# Mutational analysis of a minibinder against a Flavobacterium DUF4168 protein

The target was a DUF4168 domain-containing protein from Flavobacterium.

Target sequence: MKKLLQILLFVLAFTMGANAQEKRELTPAEKAKQNVLELSKAIDTNGDDQFFVNMNNLFLAKHEALSREGITEAEKNEIYRNIDMKMRATFSENQIKQIQQQPGLYDRLIKN

Starting binder sequence: SPISKNDRFLLEAMADLAQVPLEDAEEAIKKGKNVELNKALRRILKLIIEIVRVVLENEVGEDNPEVQKLVDLLQEAFEKFRKLQ

Predicted structure:
């Protein structure tokens, strides 16, 4: 733990408030892992030990569909509607509430 | 205590994701691109925060091999950064 704190303090000394976007575009698999990490900050898994693996599979399918060459905005919007429907069917009311308490999180999980 | 499958997934995901900004930071140092280095360091900062969260919230032991792998990866990268100052 002390090593993580020392690294954290060192990185804080170098940050300038620049935008933290990746230099290269992430793969669909990497984007899905980012979605799971962000979701994990907000949600109780309710004792389901496969929860994040299952959510990673859901987000991976989304990102693979979004990565198709020549995809239109209409096709993207259909993918967003499909993931929204699947998330609402998958999460309990309490889990939806947990996600919605984090500003913009639900929208990011659908579209980003 | 044994690590849950959910926590194992999160730690493995963080390790996979950490390679991206660490590679970007190394390239930025070699090319002297301070803006790119700062961007990469901010992404690393976000991952460090997530590692700390997983360790603290889920009572993952600090001796956990997955946690140690992540710490060693980050520490090696930051020793390289320190030498370039």

All structures and binding effects described here were predicted by computation, and none was measured in a laboratory.

## 1. M14→I and E76→K

All told, the mutant with M14→I in helix 1 and E76→K in helix 3 was predicted to bind more strongly than the starting binder. Isoleucine, like methionine, rested against target L37, while position 76 made no stable target contact with either side chain. Binder R43 also gained a salt bridge to target E22. The more rigid isoleucine may have suited L37 better, but neither mutation was tested alone. Both were carried forward as the working design.

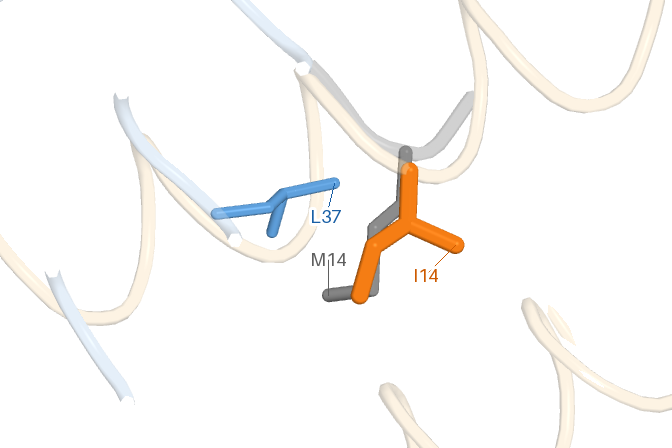
M14→I beside target L37, with the old side chain in gray, the new one in orange and the target in blue. The close-ups each come from a single predicted structure, whose polar contacts are dashed; the discussion ignores those that don't recur across predictions.

## 2. E12→S and E27→R

Once E12→S and E27→R were introduced into helix 1, the predicted interaction weakened sharply, and both were dropped. Position 12 had no lasting target contact before or after. Binder E27 had formed a salt bridge with target K23, which arginine could not make, and binder V20 and R43 lost some packing. Repulsion between positive charges may have contributed, although the two mutations were not separated.

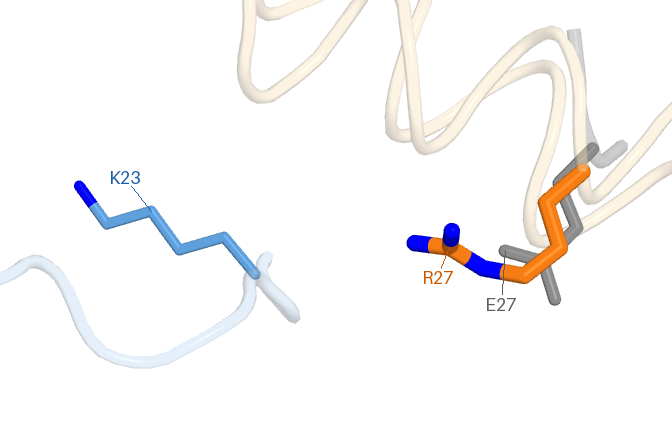
E27→R with target K23.

## 3. R53→K

Carrying R53→K in helix 2, the binder was expected to be weaker than the working design, which was retained. Arginine had hydrogen-bonded to the backbone and side chain of target S40 and lain against K41. Lysine kept the charge but made no stable contact, suggesting that arginine's reach and branched hydrogen-bonding group mattered in this pose.

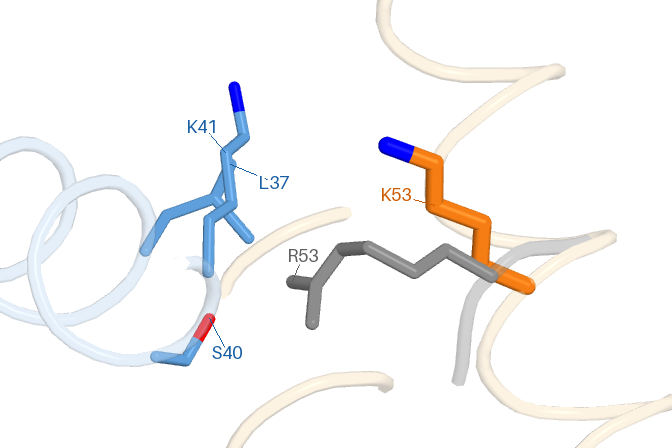
R53→K with target L37, S40 and K41.

## 4. F9→Y and R53→Y

Upon mutation of F9→Y in helix 1 and R53→Y in helix 2, the complex was predicted to form less readily. Binder Y9 stayed against target V36, F52 and N56 and added a hydrogen bond to N56, but lost V53. Binder Y53 still met target K41 without bonding to S40. Those missing bonds offered an explanation shared with R53→K, though the effect of Y9 remained unresolved. Neither mutation was kept.

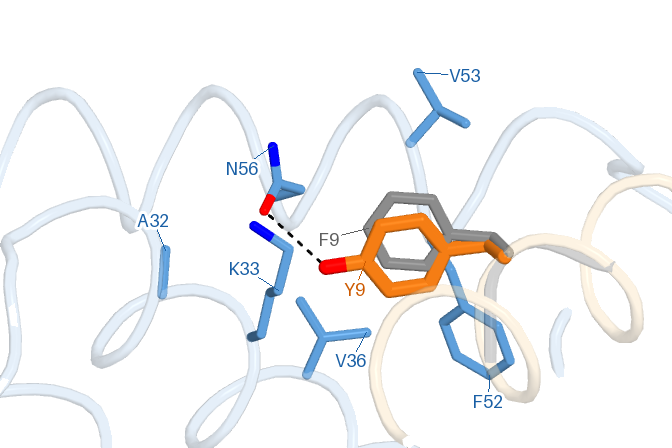
F9→Y among target V36, F52, V53 and N56.

## 5. P21→H

When the binder underwent P21→H in helix 1, its complex was predicted to form about as readily as before, and proline was kept. Proline had grazed target E22, and histidine only brushed R24. Binder D24 gained a salt bridge to target R24 as binder E27 lost its bridge to K23, and binder V20 changed partners. These exchanges may have offset one another.

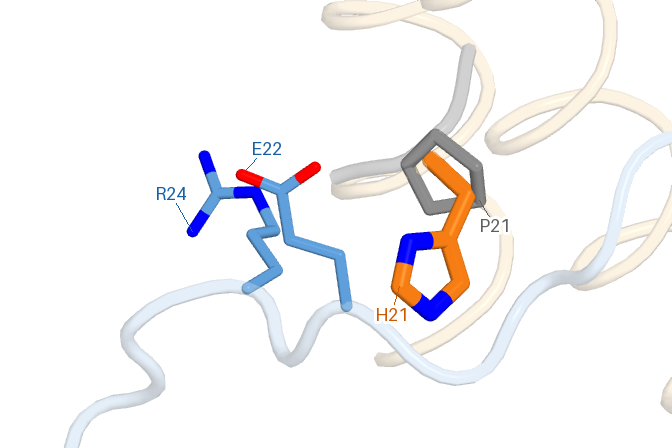
P21→H near target E22 and R24.

## 6. I14→D

I14→D in helix 1 greatly weakened predicted affinity for the target and was rejected. Isoleucine had packed against target L37, which aspartate hardly reached. Binder A13 picked up contact with L37, while binder L45 lost target L8. A short, charged side chain probably paid a penalty for shedding water beside leucine, which offers no polar partner in return.

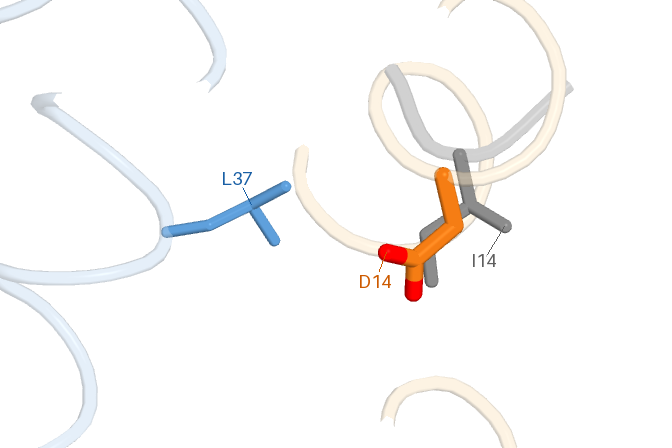
I14→D beside target L37.

## 7. L17→H

Overall, the L17→H mutant was predicted to bind far more weakly and was set aside. From helix 1, leucine had fitted among target E30, K33, Q34 and L37. The mutant could not be placed reliably on the target, so its contacts were unknown. A polar ring plausibly matched poorly with a surface formed by L37 and the hydrocarbon portions of its neighbours.

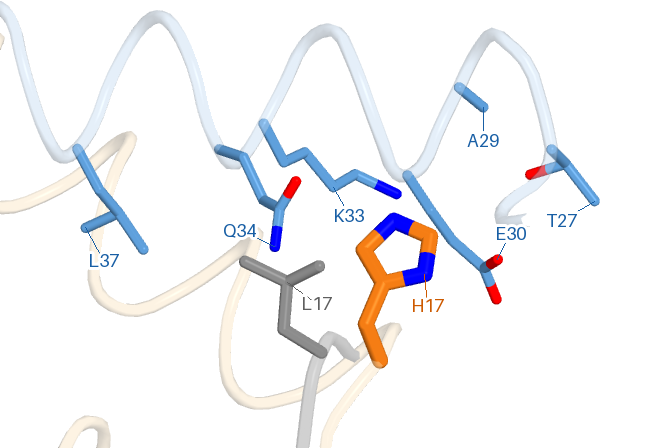
L17→H laid onto the working design's pose, with target E30, K33, Q34 and L37.

## 8. E62→D

Once E62→D was introduced into a binder loop, the modelled interaction persisted essentially unaltered. Both acidic side chains lay against target M1, so the shorter one apparently sufficed. Binder R43 lost packing against target Q21 and E22 without evident cost. The working design kept glutamate.

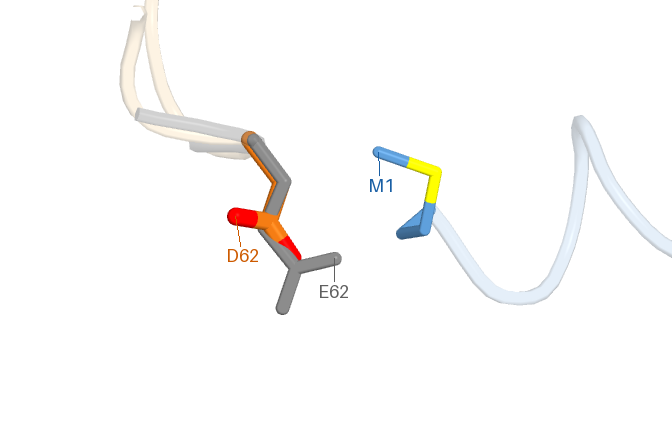
E62→D beside target M1.

## 9. L17→N and F78→M

With L17→N in helix 1 and F78→M in helix 3, the binder was expected to be much weaker than the working design. Asparagine only skimmed target E30, K33 and Q34 and no longer reached L37. Methionine preserved phenylalanine's contacts with target I7 and F10 but lost V11. The result agreed with a need for hydrophobic bulk at position 17, although either mutation could have contributed. Both were discarded.

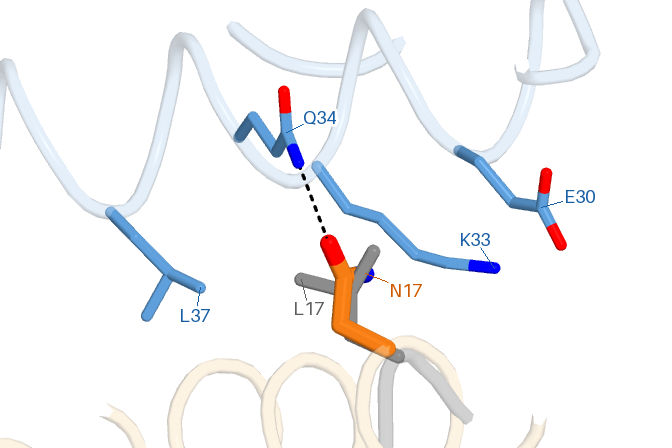
L17→N with target E30, K33, Q34 and L37.

## 10. D24→N

Upon D24→N in helix 1, the complex was predicted to form much more readily, and this mutant became the working design. Aspartate had lightly touched target E22 and K23; asparagine did likewise and also grazed N19. The pose shifted, however, bringing binder D7 and L11 onto target M1 and binder L10 onto target L5. Binder V20 lost target E22, binder L41 lost target F14, and the salt bridge from binder E27 to target K23 disappeared. Removing a negative charge near E22 may have allowed this rearrangement, but the local contacts alone did not explain so large a gain.

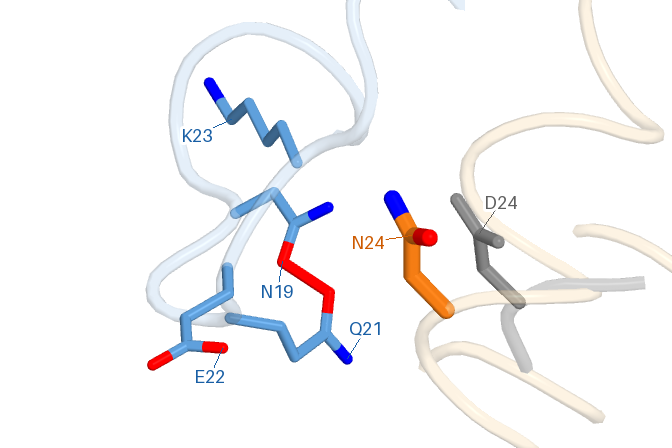
D24→N near target N19, Q21, E22 and K23.

## 11. V71→M and F81→L

When helix 3 underwent V71→M and F81→L, the complex was predicted to form far less readily, so neither was adopted. Valine had only brushed target L4 and I7, whereas methionine packed against K3 and L4. Leucine gave up phenylalanine's contacts with target F14 and A18. The pose shifted again, undoing the new contacts of binder D7, L10 and L11 with target M1 and L5. Added length at position 71, the missing ring at 81, or both could have been responsible.

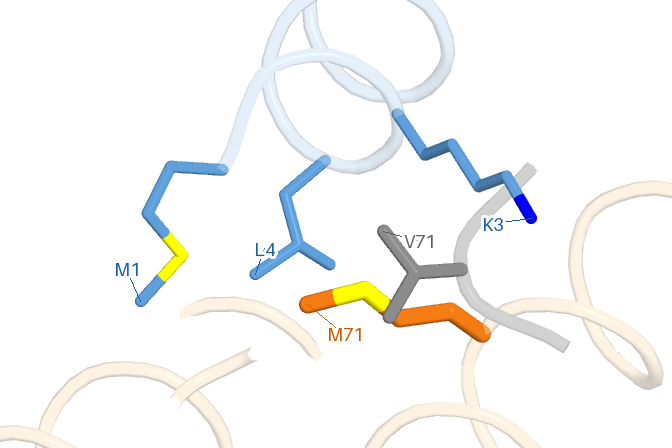
V71→M with target M1, K3 and L4, the earlier binder laid onto the mutant's pose.

## 12. N6→H

N6→H in helix 1 markedly lowered computed affinity, and asparagine was retained. It had hydrogen-bonded to the backbone of target D48, F51 and F52, where a loop enters a helix, and packed against D49 and F52. Histidine still touched F52 but bonded to target T45 instead. The compact amide, able to donate and accept hydrogen bonds, probably matched this backbone in a geometry the ring could not reproduce.

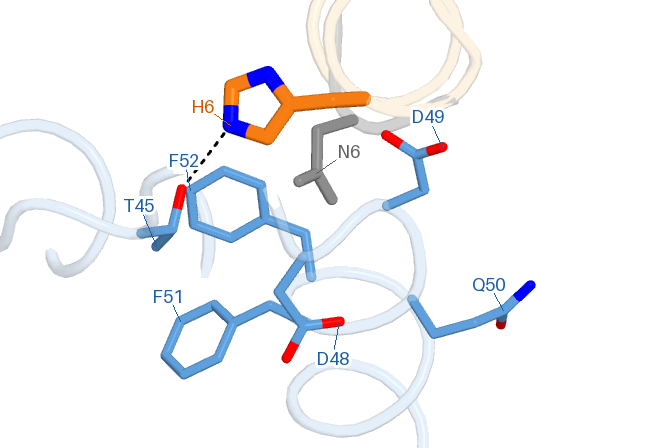
N6→H with target T45, D48, D49, F51 and F52.

## 13. K5→Y and N6→K

Taken together, K5→Y and N6→K in helix 1 gave a mutant predicted to bind far more weakly, and both were dropped. Tyrosine maintained the contact of position 5 with target D49. Lysine at position 6 touched target F52 but made none of asparagine's backbone hydrogen bonds. As with N6→H, their loss was a likely cause, though a cost from Y5 could not be excluded.

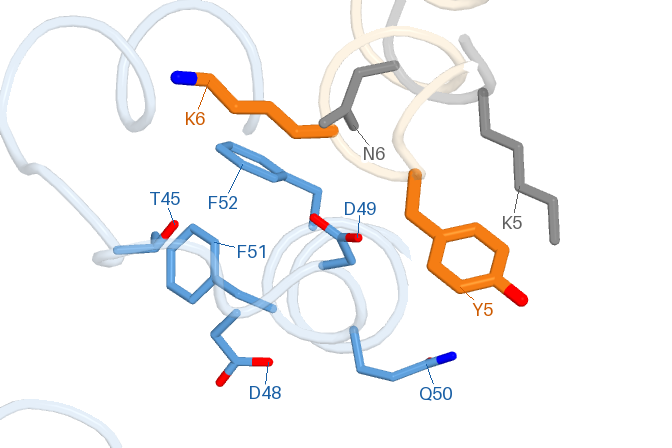
N6→K and K5→Y with target T45 and D48 through F52.

## 14. E62→V

Once E62→V was introduced into the loop, the predicted interaction remained about as strong, and the working design was unchanged. In the current pose, glutamate had hydrogen-bonded to the backbone of target M1, K3 and L4 and packed against M1 and K3. Valine merely grazed L4. These bonds apparently added little net stability, perhaps because water could replace them at the end of the target chain.

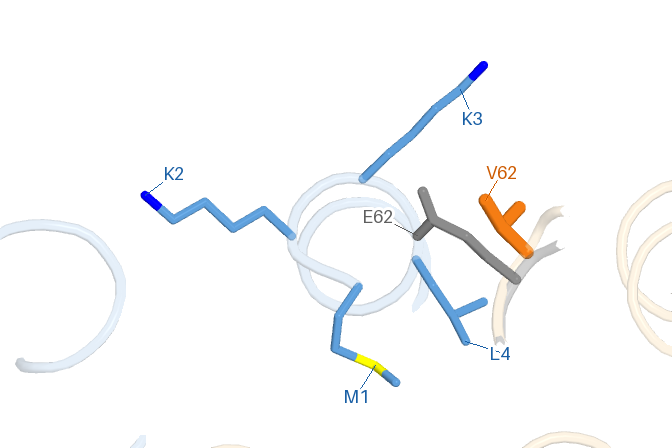
E62→V near target M1, K2, K3 and L4.

## 15. D7→M and A18→L

Carrying D7→M and A18→L in helix 1, the binder was predicted to be far weaker than the working design. Aspartate had rested on target M1 and alanine had lightly touched target L12, but neither replacement held a stable contact. The pose shifted, separating binder L10 from target L5 and binder L11 from target M1 and L5. The larger side chains may have disrupted the fit against the target's first helix, though their individual effects were unknown. Neither was carried forward.

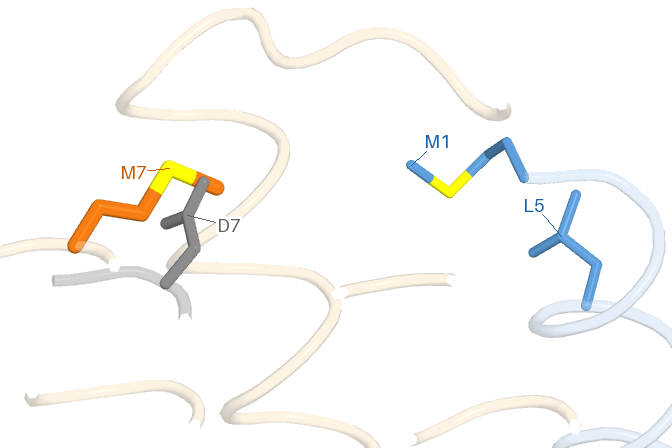
D7→M with target M1 and L5.

## 16. I48→M and Q85→W

Upon I48→M in helix 2 and Q85→W at the binder's C-terminus, the complex was predicted to form about as readily. Methionine met the same target residues as isoleucine: L8, V11 and L12. Tryptophan packed against target F14 and A18, where glutamine had only skimmed A18. Other contacts were both gained and lost, including a handover of target T15 from binder I44 to L45, so the changes may have balanced out. Neither mutation was adopted.

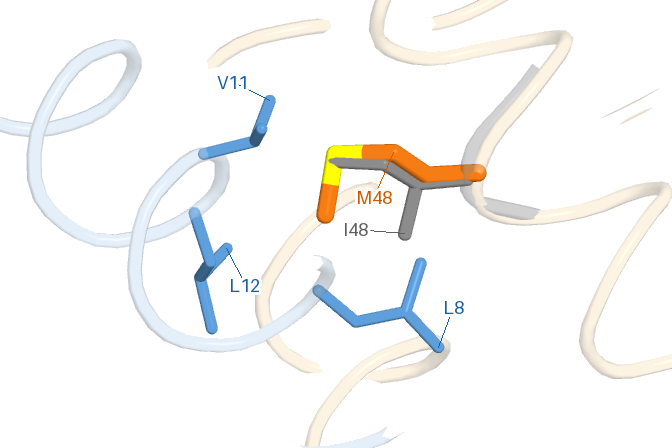
I48→M against target L8, V11 and L12.

## Final design and target preferences

The best design was mutant 10, which carried M14→I, D24→N and E76→K. It was predicted to bind far more strongly than the starting binder, with a confidently modelled interface.

Final binder sequence: SPISKNDRFLLEAIADLAQVPLENAEEAIKKGKNVELNKALRRILKLIIEIVRVVLENEVGEDNPEVQKLVDLLQKAFEKFRKLQ

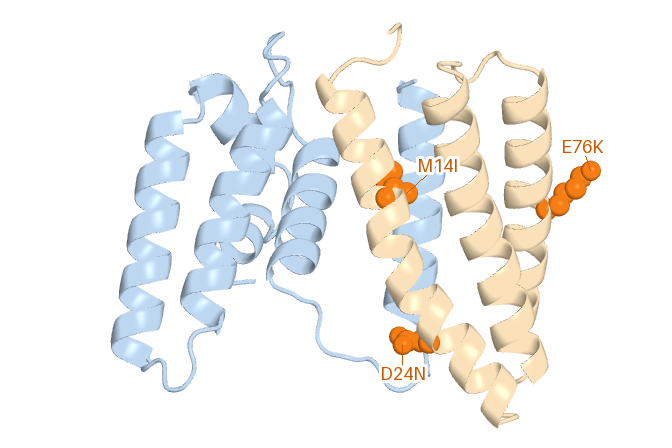
The final complex, with the target in pale blue, the binder in pale orange and the side chains from M14→I, D24→N and E76→K as orange spheres.

The predictions favored a hydrophobic face on binder helix 1, with L10, I14 and L17 around target L37 and F9 against target V36 and F52. They also favored asparagine at position 6 to bond with the target backbone, and neutral asparagine over aspartate at position 24. Binder D16 paired with target K33 but was never varied. Along the target's first helix, the favored pose placed binder D7, L10 and L11 near M1 and L5, a nonpolar residue at position 48 on L8, V11 and L12, and the aromatic F78 and F81 around F14. Evidence for those two rings came only from double mutants.

The predictions disfavored an acidic residue at position 14, polar residues at 17, histidine or lysine at 6, and enlarging positions 7 and 18 together. Arginine was preferred at 53 in the earlier pose, although it was not among the final contacts. Positions 21 and 62 tolerated the substitutions tried. Overall, the predictions favored preserving the close hydrophobic fit and the N6 backbone bonds over simply adding bulk.